How does a protein grip a surface where greasy side chains sit among charges and exposed backbone? It must cover the former while giving partners to any polar groups it takes out of water. That is the problem posed by this site on a bacterial HNH endonuclease.

Target sequence: MSHTRISPALRQAVAERSGHRCSYCQTAESITGSLFTVDHIVPESLGGQTALDNLCLACWECNLLKHDRIIATDPETGATVRLFNPNTQAWREHFSWQMVGLLIVGLTSTGRATVNAIRLNRPALVNARRLWIQIGSHPPQD

Starting minibinder, 84 residues: SLREFLRELYKRARESDKSFKELEKEYAKEIKAAIKKEYGKELSEDMYNNTASKFLDGVFQLPEEWQDHWVEQGAYLIENVIAQ

Predicted structure:
Amino acid sequence: MSHTRISPALRQAVAERSGHRCSYCQTAESITGSLFTVDHIVPESLGGQTALDNLCLACWECNLLKHDRIIATDPETGATVRLFNPNTQAWREHFSWQMVGLLIVGLTSTGRATVNAIRLNRPALVNARRLWIQIGSHPPQD
Amino acid sequence: SLREFLRELYKRARESDKSFKELEKEYAKEIKAAIKKEYGKELSEDMYNNTASKFLDGVFQLPEEWQDHWVEQGAYLIENVIAQ
Repeated sequence: MSHTRISPALRQAVAERSGHRCSYCQTAESITGSLFTVDHIVPESLGGQTALDNLCLACWECNLLKHDRIIATDPETGATVRLFNPNTQAWREHFSWQMVGLLIVGLTSTGRATVNAIRLNRPALVNARRLWIQIGSHPPQD
Repeated sequence: SLREFLRELYKRARESDKSFKELEKEYAKEIKAAIKKEYGKELSEDMYNNTASKFLDGVFQLPEEWQDHWVEQGAYLIENVIAQ
């Protein structure tokens, strides 16, 4: 678990780099009316540093579901792989939007493992996306 | 209520000189008791620790005016995700 407090200033710097979106589900802070928190990609217990290159912005539910793990099982192949790393990997190389932004599909073993482990298509989030698509606020253009 | 409980935890953390790790350990025990009282459920110790850690992340990372919002988010997740 994290030992180091992350200040509002550091959170803001990470949030700006992340385009104010969750690094995993890509939900924007602005569409939810919430501020998200910063988490360690590699946890401090595994030697991860509290530095910009190891911090990402994520919504509370994605943070909670990720826990402090860095690996997960690809449900298609059964292989244990690294979870998506938003600071070293491009989201679009590992995931794509399906049904105009309703579902996230994993394109790689890491992508599939991450969709499953963090539950990127959990029912509440899919229901929210349906409404956001209707009003033209989802999916992200980039 | 769960919201009153979380509001007290929020306020106490911001007024405390305890380390994050000390607060996390303390809060995991209190969250465990609250979930048992409100829902009659016992979860894994990892779930209590993770919930405490992520709640405290918001307490310290978010501006103070977001207190009510963060408490409501925490209550929602406990009610609908964690204690289901």

All structures and binding effects here come from computation, not measurement. Each round makes one substitution in the template, the best binder so far, and only improvements are carried forward.

Q: True or false: Lys54→Leu, in the binder's third helix, is predicted to outperform the template.

A: False, it falls far behind. Lys54 forms a salt bridge with target Asp39 and lies against target Trp60, Asn63 and Leu64. Leucine cannot pair with the acid, a likely cause, though the variant cannot be placed reliably on the target.

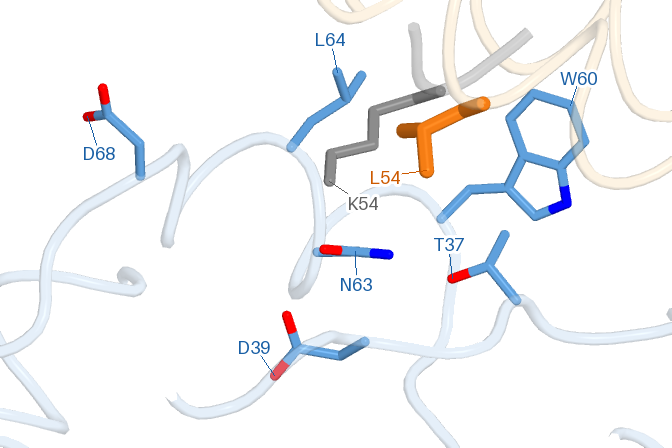
Lys54→Leu, with the old side chain gray, the new one orange, and target residues including Asp39 and Trp60 blue. In every panel, a dashed line is a polar contact in that particular model; the text counts only contacts that most of the models share.

Q: What does Asn50→Met, one turn earlier, do to predicted binding?

A: It weakens it. Asn50 hydrogen-bonds to target His67 and the backbone of target Leu64. The variant's placement is uncertain, but methionine lacks the amide that makes those bonds.

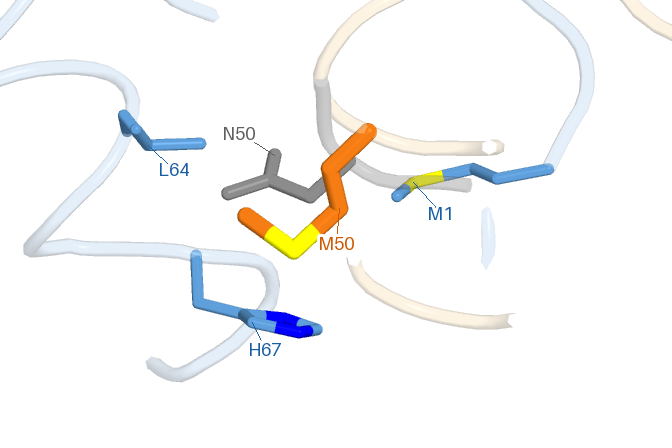
Asn50→Met beside target Leu64 and His67.

Q: How does Leu77→Asn, in the fourth helix, stack up against the template?

A: Far behind in predicted binding. Leu77 rests against target Trp60 and Glu61. No dependable bound structure emerges with asparagine, which is probably too small and polar to cover the tryptophan ring.

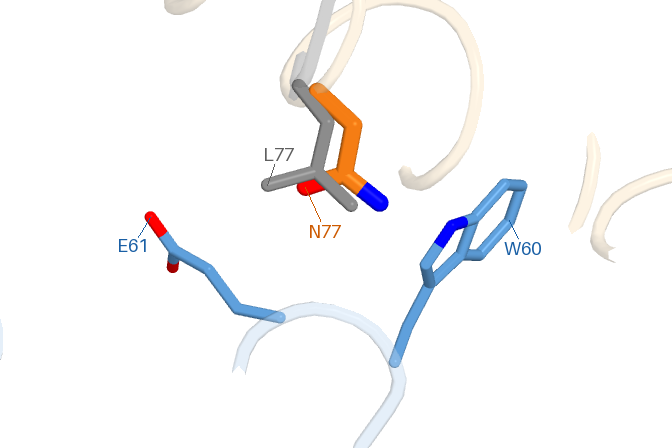
Leu77→Asn beside target Trp60 and Glu61.

Q: True or false: Lys54→Arg is expected to bind better than the template.

A: False, it does far worse, and its binding geometry is unresolved. Since both leucine and arginine fare badly, the spot by target Asp39 seems to need lysine's slim shape as well as its charge.

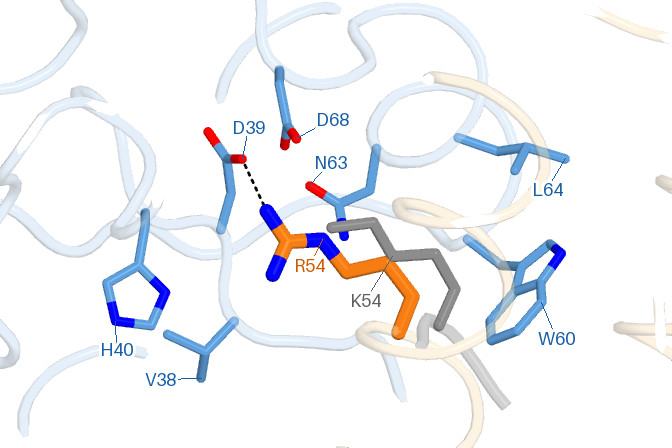
Lys54→Arg among target Asp39, Trp60, Asn63 and Leu64.

Q: What consequence does Phe60→Arg, in the third helix, have?

A: Predicted binding becomes much weaker. The binder's Phe60 ring lies against target Arg5. An arginine would put two positive charges together, so repulsion is plausible, although there is no trustworthy pose to confirm it.

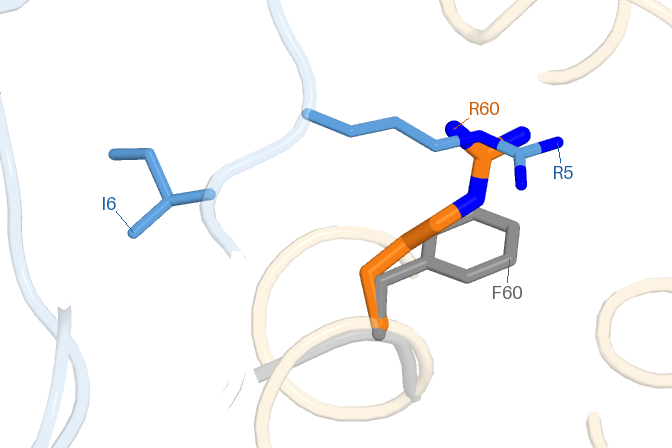
Phe60→Arg, laid onto the earlier design's pose, near target Arg5 and Ile6.

Q: Where does Thr51→Leu, also in the third helix, stand against the template?

A: Ahead in computed binding, so it becomes the template. Threonine only grazes target Trp60 and Leu64, whereas leucine settles against Leu64, and this hydrophobic pairing probably explains the gain. Elsewhere, binder Lys21 meets target Ser2, and binder Ile82 leaves target Leu64.

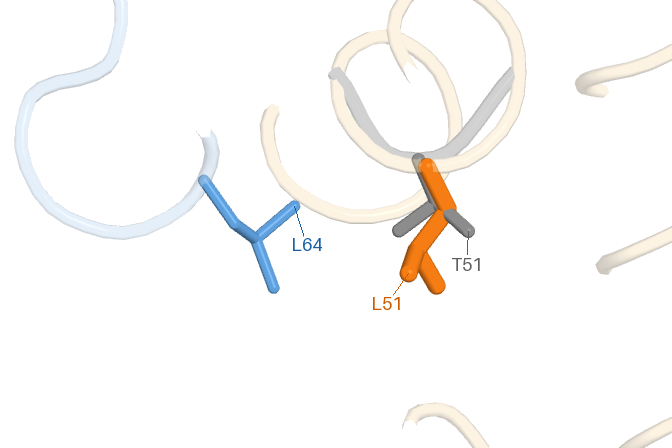
Thr51→Leu beside target Leu64.

Q: True or false: Trp66→Asp, in the loop before the fourth helix, is predicted to beat the template.

A: True, and it is carried forward. Both side chains touch target Leu35, so the large ring appears dispensable. The benefit may come from neighbours: binder Leu62 now reaches target Arg11, and binder His69 trades packing against target Ser34 for a hydrogen bond to the backbone of target Gly33.

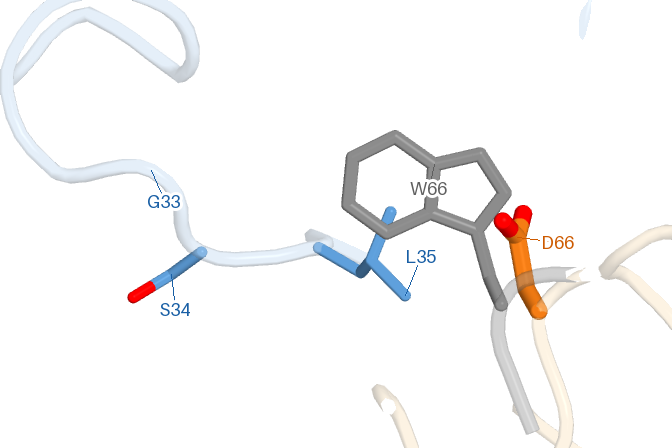
Trp66→Asp beside target Gly33, Ser34 and Leu35.

Q: How does Leu62→Met, in the same loop, affect modelled binding?

A: Binding becomes weaker. Methionine touches target Arg11 and Leu35 just as leucine does, while binder Phe20 loses contact with target Arg5. The local contacts do not explain the drop.

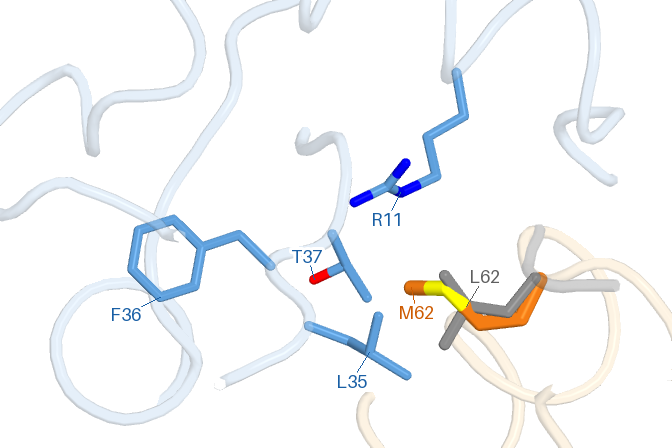
Leu62→Met near target Arg11 and Leu35.

Q: How does Leu62→Gly compare with the template?

A: It is predicted to trail badly, with no well-defined bound position. Glycine removes the side chain that meets target Arg11 and Leu35, and may loosen the loop. Taken with methionine, this suggests that leucine's bulk and shape both matter.

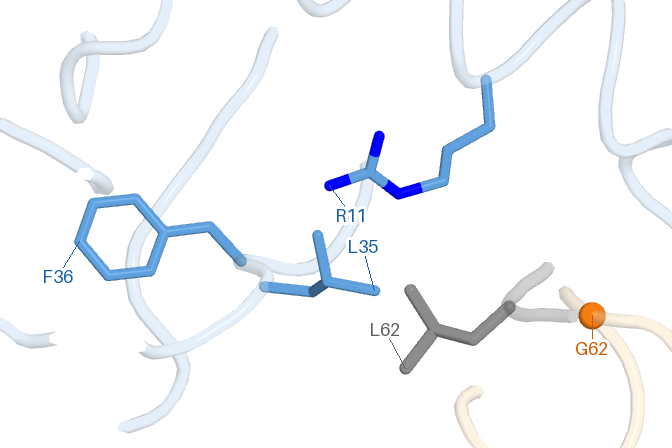
Leu62→Gly near target Arg11, Leu35 and Phe36.

Q: True or false: Gln73→Phe, in the fourth helix, improves predicted binding.

A: False, it is far worse. In this template Gln73 touches target Ser34 and Leu35 and hydrogen-bonds to the latter's backbone. A rigid ring may not fit here, though the variant's pose is too uncertain to tell.

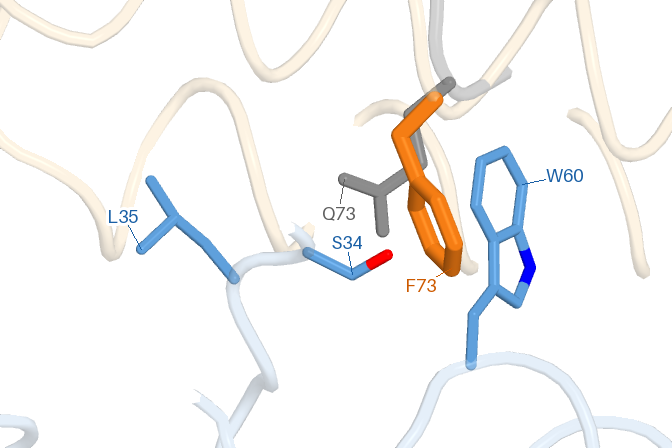
Gln73→Phe near target Ser34, Leu35 and Trp60.

Q: What does Phe60→Tyr do to computed binding?

A: Essentially nothing, so the template stays. Tyrosine keeps the ring against target Arg5 and adds a hydrogen bond to it, while binder Phe20 loses touch with that arginine. Either aromatic ring seems to serve.

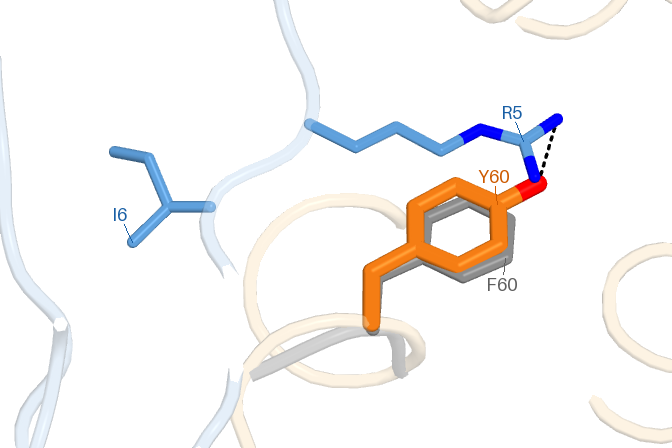
Phe60→Tyr beside target Arg5 and Ile6.

Q: How does Met47→Val, in the third helix, measure up?

A: Roughly level in predicted binding, and it is not kept. Methionine touches target Leu64, while valine makes no lasting target contact. Perhaps binder Asn50, Leu51 and Lys54 already cover that leucine well enough.

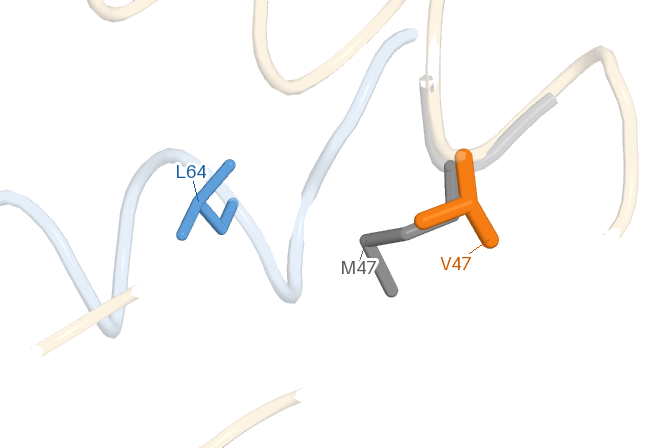
Met47→Val near target Leu64.

Q: True or false: Trp70→Val, in the fourth helix, is expected to outperform the template.

A: True, by a wide margin, and it becomes the template. Tryptophan presses against target Leu35, Thr37 and Trp60, whereas valine just brushes Trp60. Binder Lys54 and Phe55 also leave target Trp60, and binder Lys18 loses a backbone hydrogen bond to target Arg5. However, binder His69 gains hydrogen bonds to target Ser34 and the Leu35 backbone. Removing bulk may let the helix seat better against that target loop.

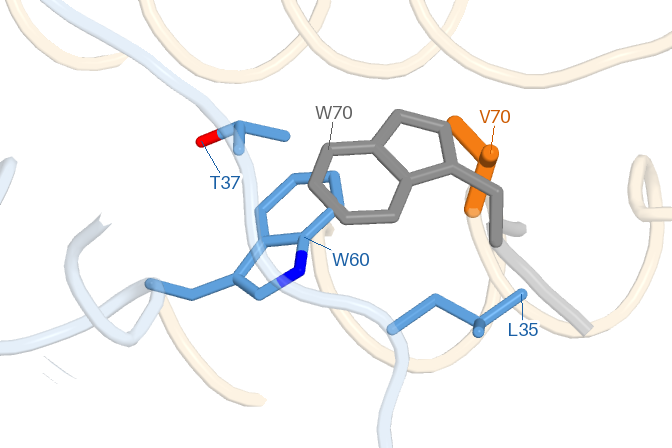
Trp70→Val near target Leu35, Thr37 and Trp60.

Q: What consequence does Gln73→Met have?

A: Predicted binding is about unchanged, and glutamine stays. In the current template Gln73 lies against target Trp60, and methionine, similarly long and flexible, does likewise. A new hydrogen bond from binder Tyr76 to target Glu61 brings no evident advantage.

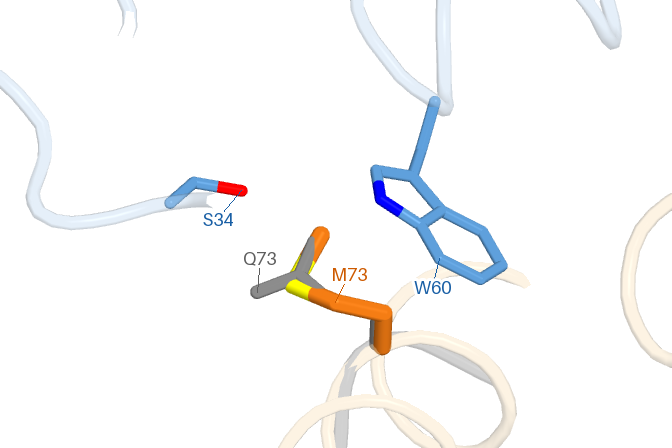
Gln73→Met near target Ser34 and Trp60.

Q: How does His69→Phe, in the fourth helix, stack up against the template?

A: Far behind in modelled binding. Phenylalanine still touches target Ser34 and Leu35 and also reaches target Trp60, but cannot make histidine's hydrogen bonds. Binder Asp46 also loses target His67. Extra packing apparently cannot repay the lost polar pairing.

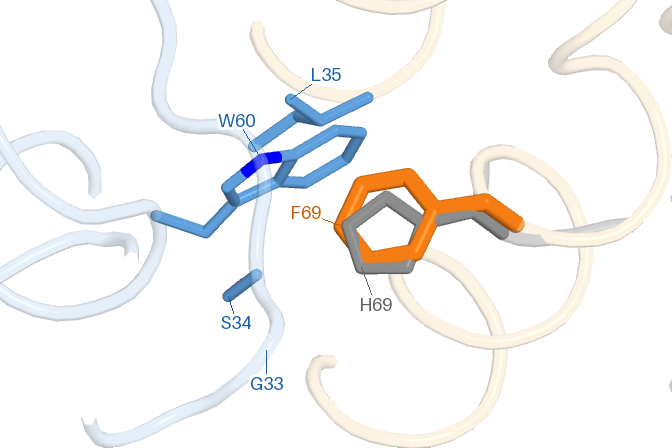
His69→Phe among target Ser34, Leu35 and Trp60.

Q: True or false: Gln73→Ile is predicted to bind better than the template.

A: False, it does far worse. Contact with target Trp60 persists and hydrogen bonds appear elsewhere, but binder Lys54 loses its salt bridge to target Asp39, and binder Leu62 leaves target Arg11. Isoleucine branches close to the backbone and may shift the binder where glutamine and methionine can bend to fit.

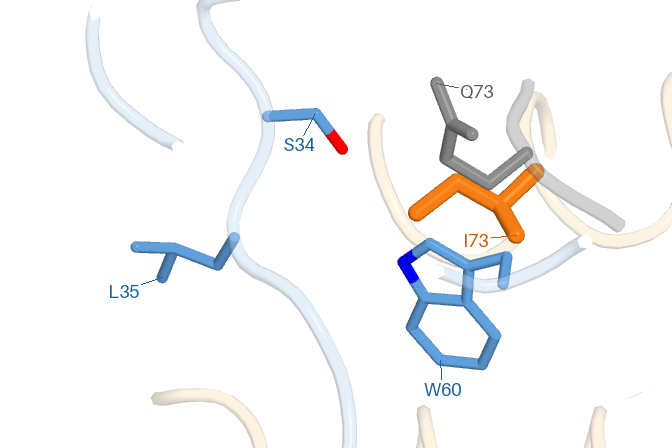
Gln73→Ile near target Ser34, Leu35 and Trp60.

Q: What does Gly58→Ile, in the third helix, do to predicted binding?

A: It weakens it greatly. Glycine scarcely reaches target Thr37 and Trp60, and isoleucine packs against both. Despite further new contacts, binder Lys54 loses its salt bridge and binder Asp66 leaves target Leu35. The added bulk probably acts as a wedge.

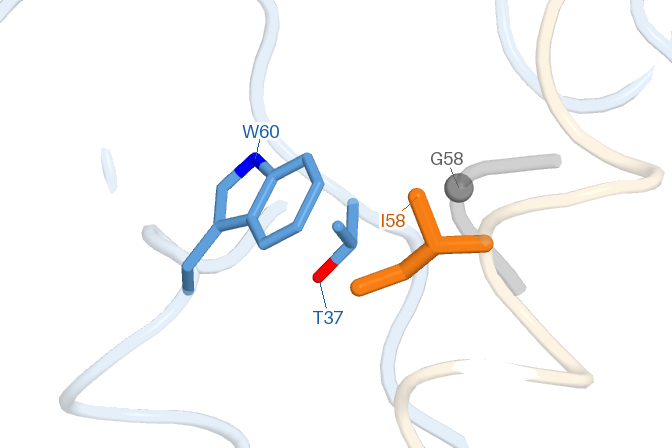
Gly58→Ile beside target Thr37 and Trp60.

The best design overall carries Thr51→Leu, Trp66→Asp and Trp70→Val. It is predicted to bind far better than the start, with a confidently modelled interface.

Final sequence: SLREFLRELYKRARESDKSFKELEKEYAKEIKAAIKKEYGKELSEDMYNNLASKFLDGVFQLPEEDQDHVVEQGAYLIENVIAQ

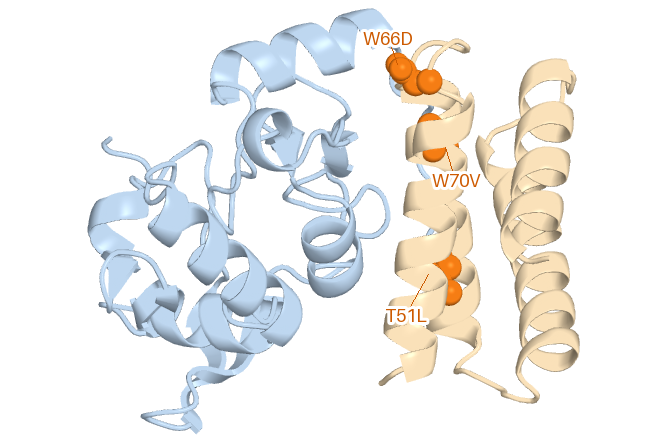
The final complex, with the target pale blue, the binder pale orange and side chains that differ from the start as orange spheres.

For this target, the predictions favor well-matched polar anchors on the binder: Lys54 for target Asp39, Asn50 for target His67 and the Leu64 backbone, and His69 for target Ser34 and the Leu35 backbone. Binder Gln61 also bonds to the backbone of target Val38, although no round tests it.

Around these anchors, they favor leucines at binder positions 51, 62 and 77, which together cover target Leu64, Leu35, Arg11 and Trp60. Binder position 60 does best with an aromatic ring facing target Arg5, and position 73 with a flexible chain such as glutamine or methionine. Smaller residues are preferred at binder positions 58 (glycine), 66 (aspartate) and 70 (valine), while position 47 tolerates shortening.

The predictions disfavor hydrophobic replacements for the polar anchors, arginine at binder position 54 or 60, stripping away the leucines, and bulk that gains local contact at the expense of the salt bridge.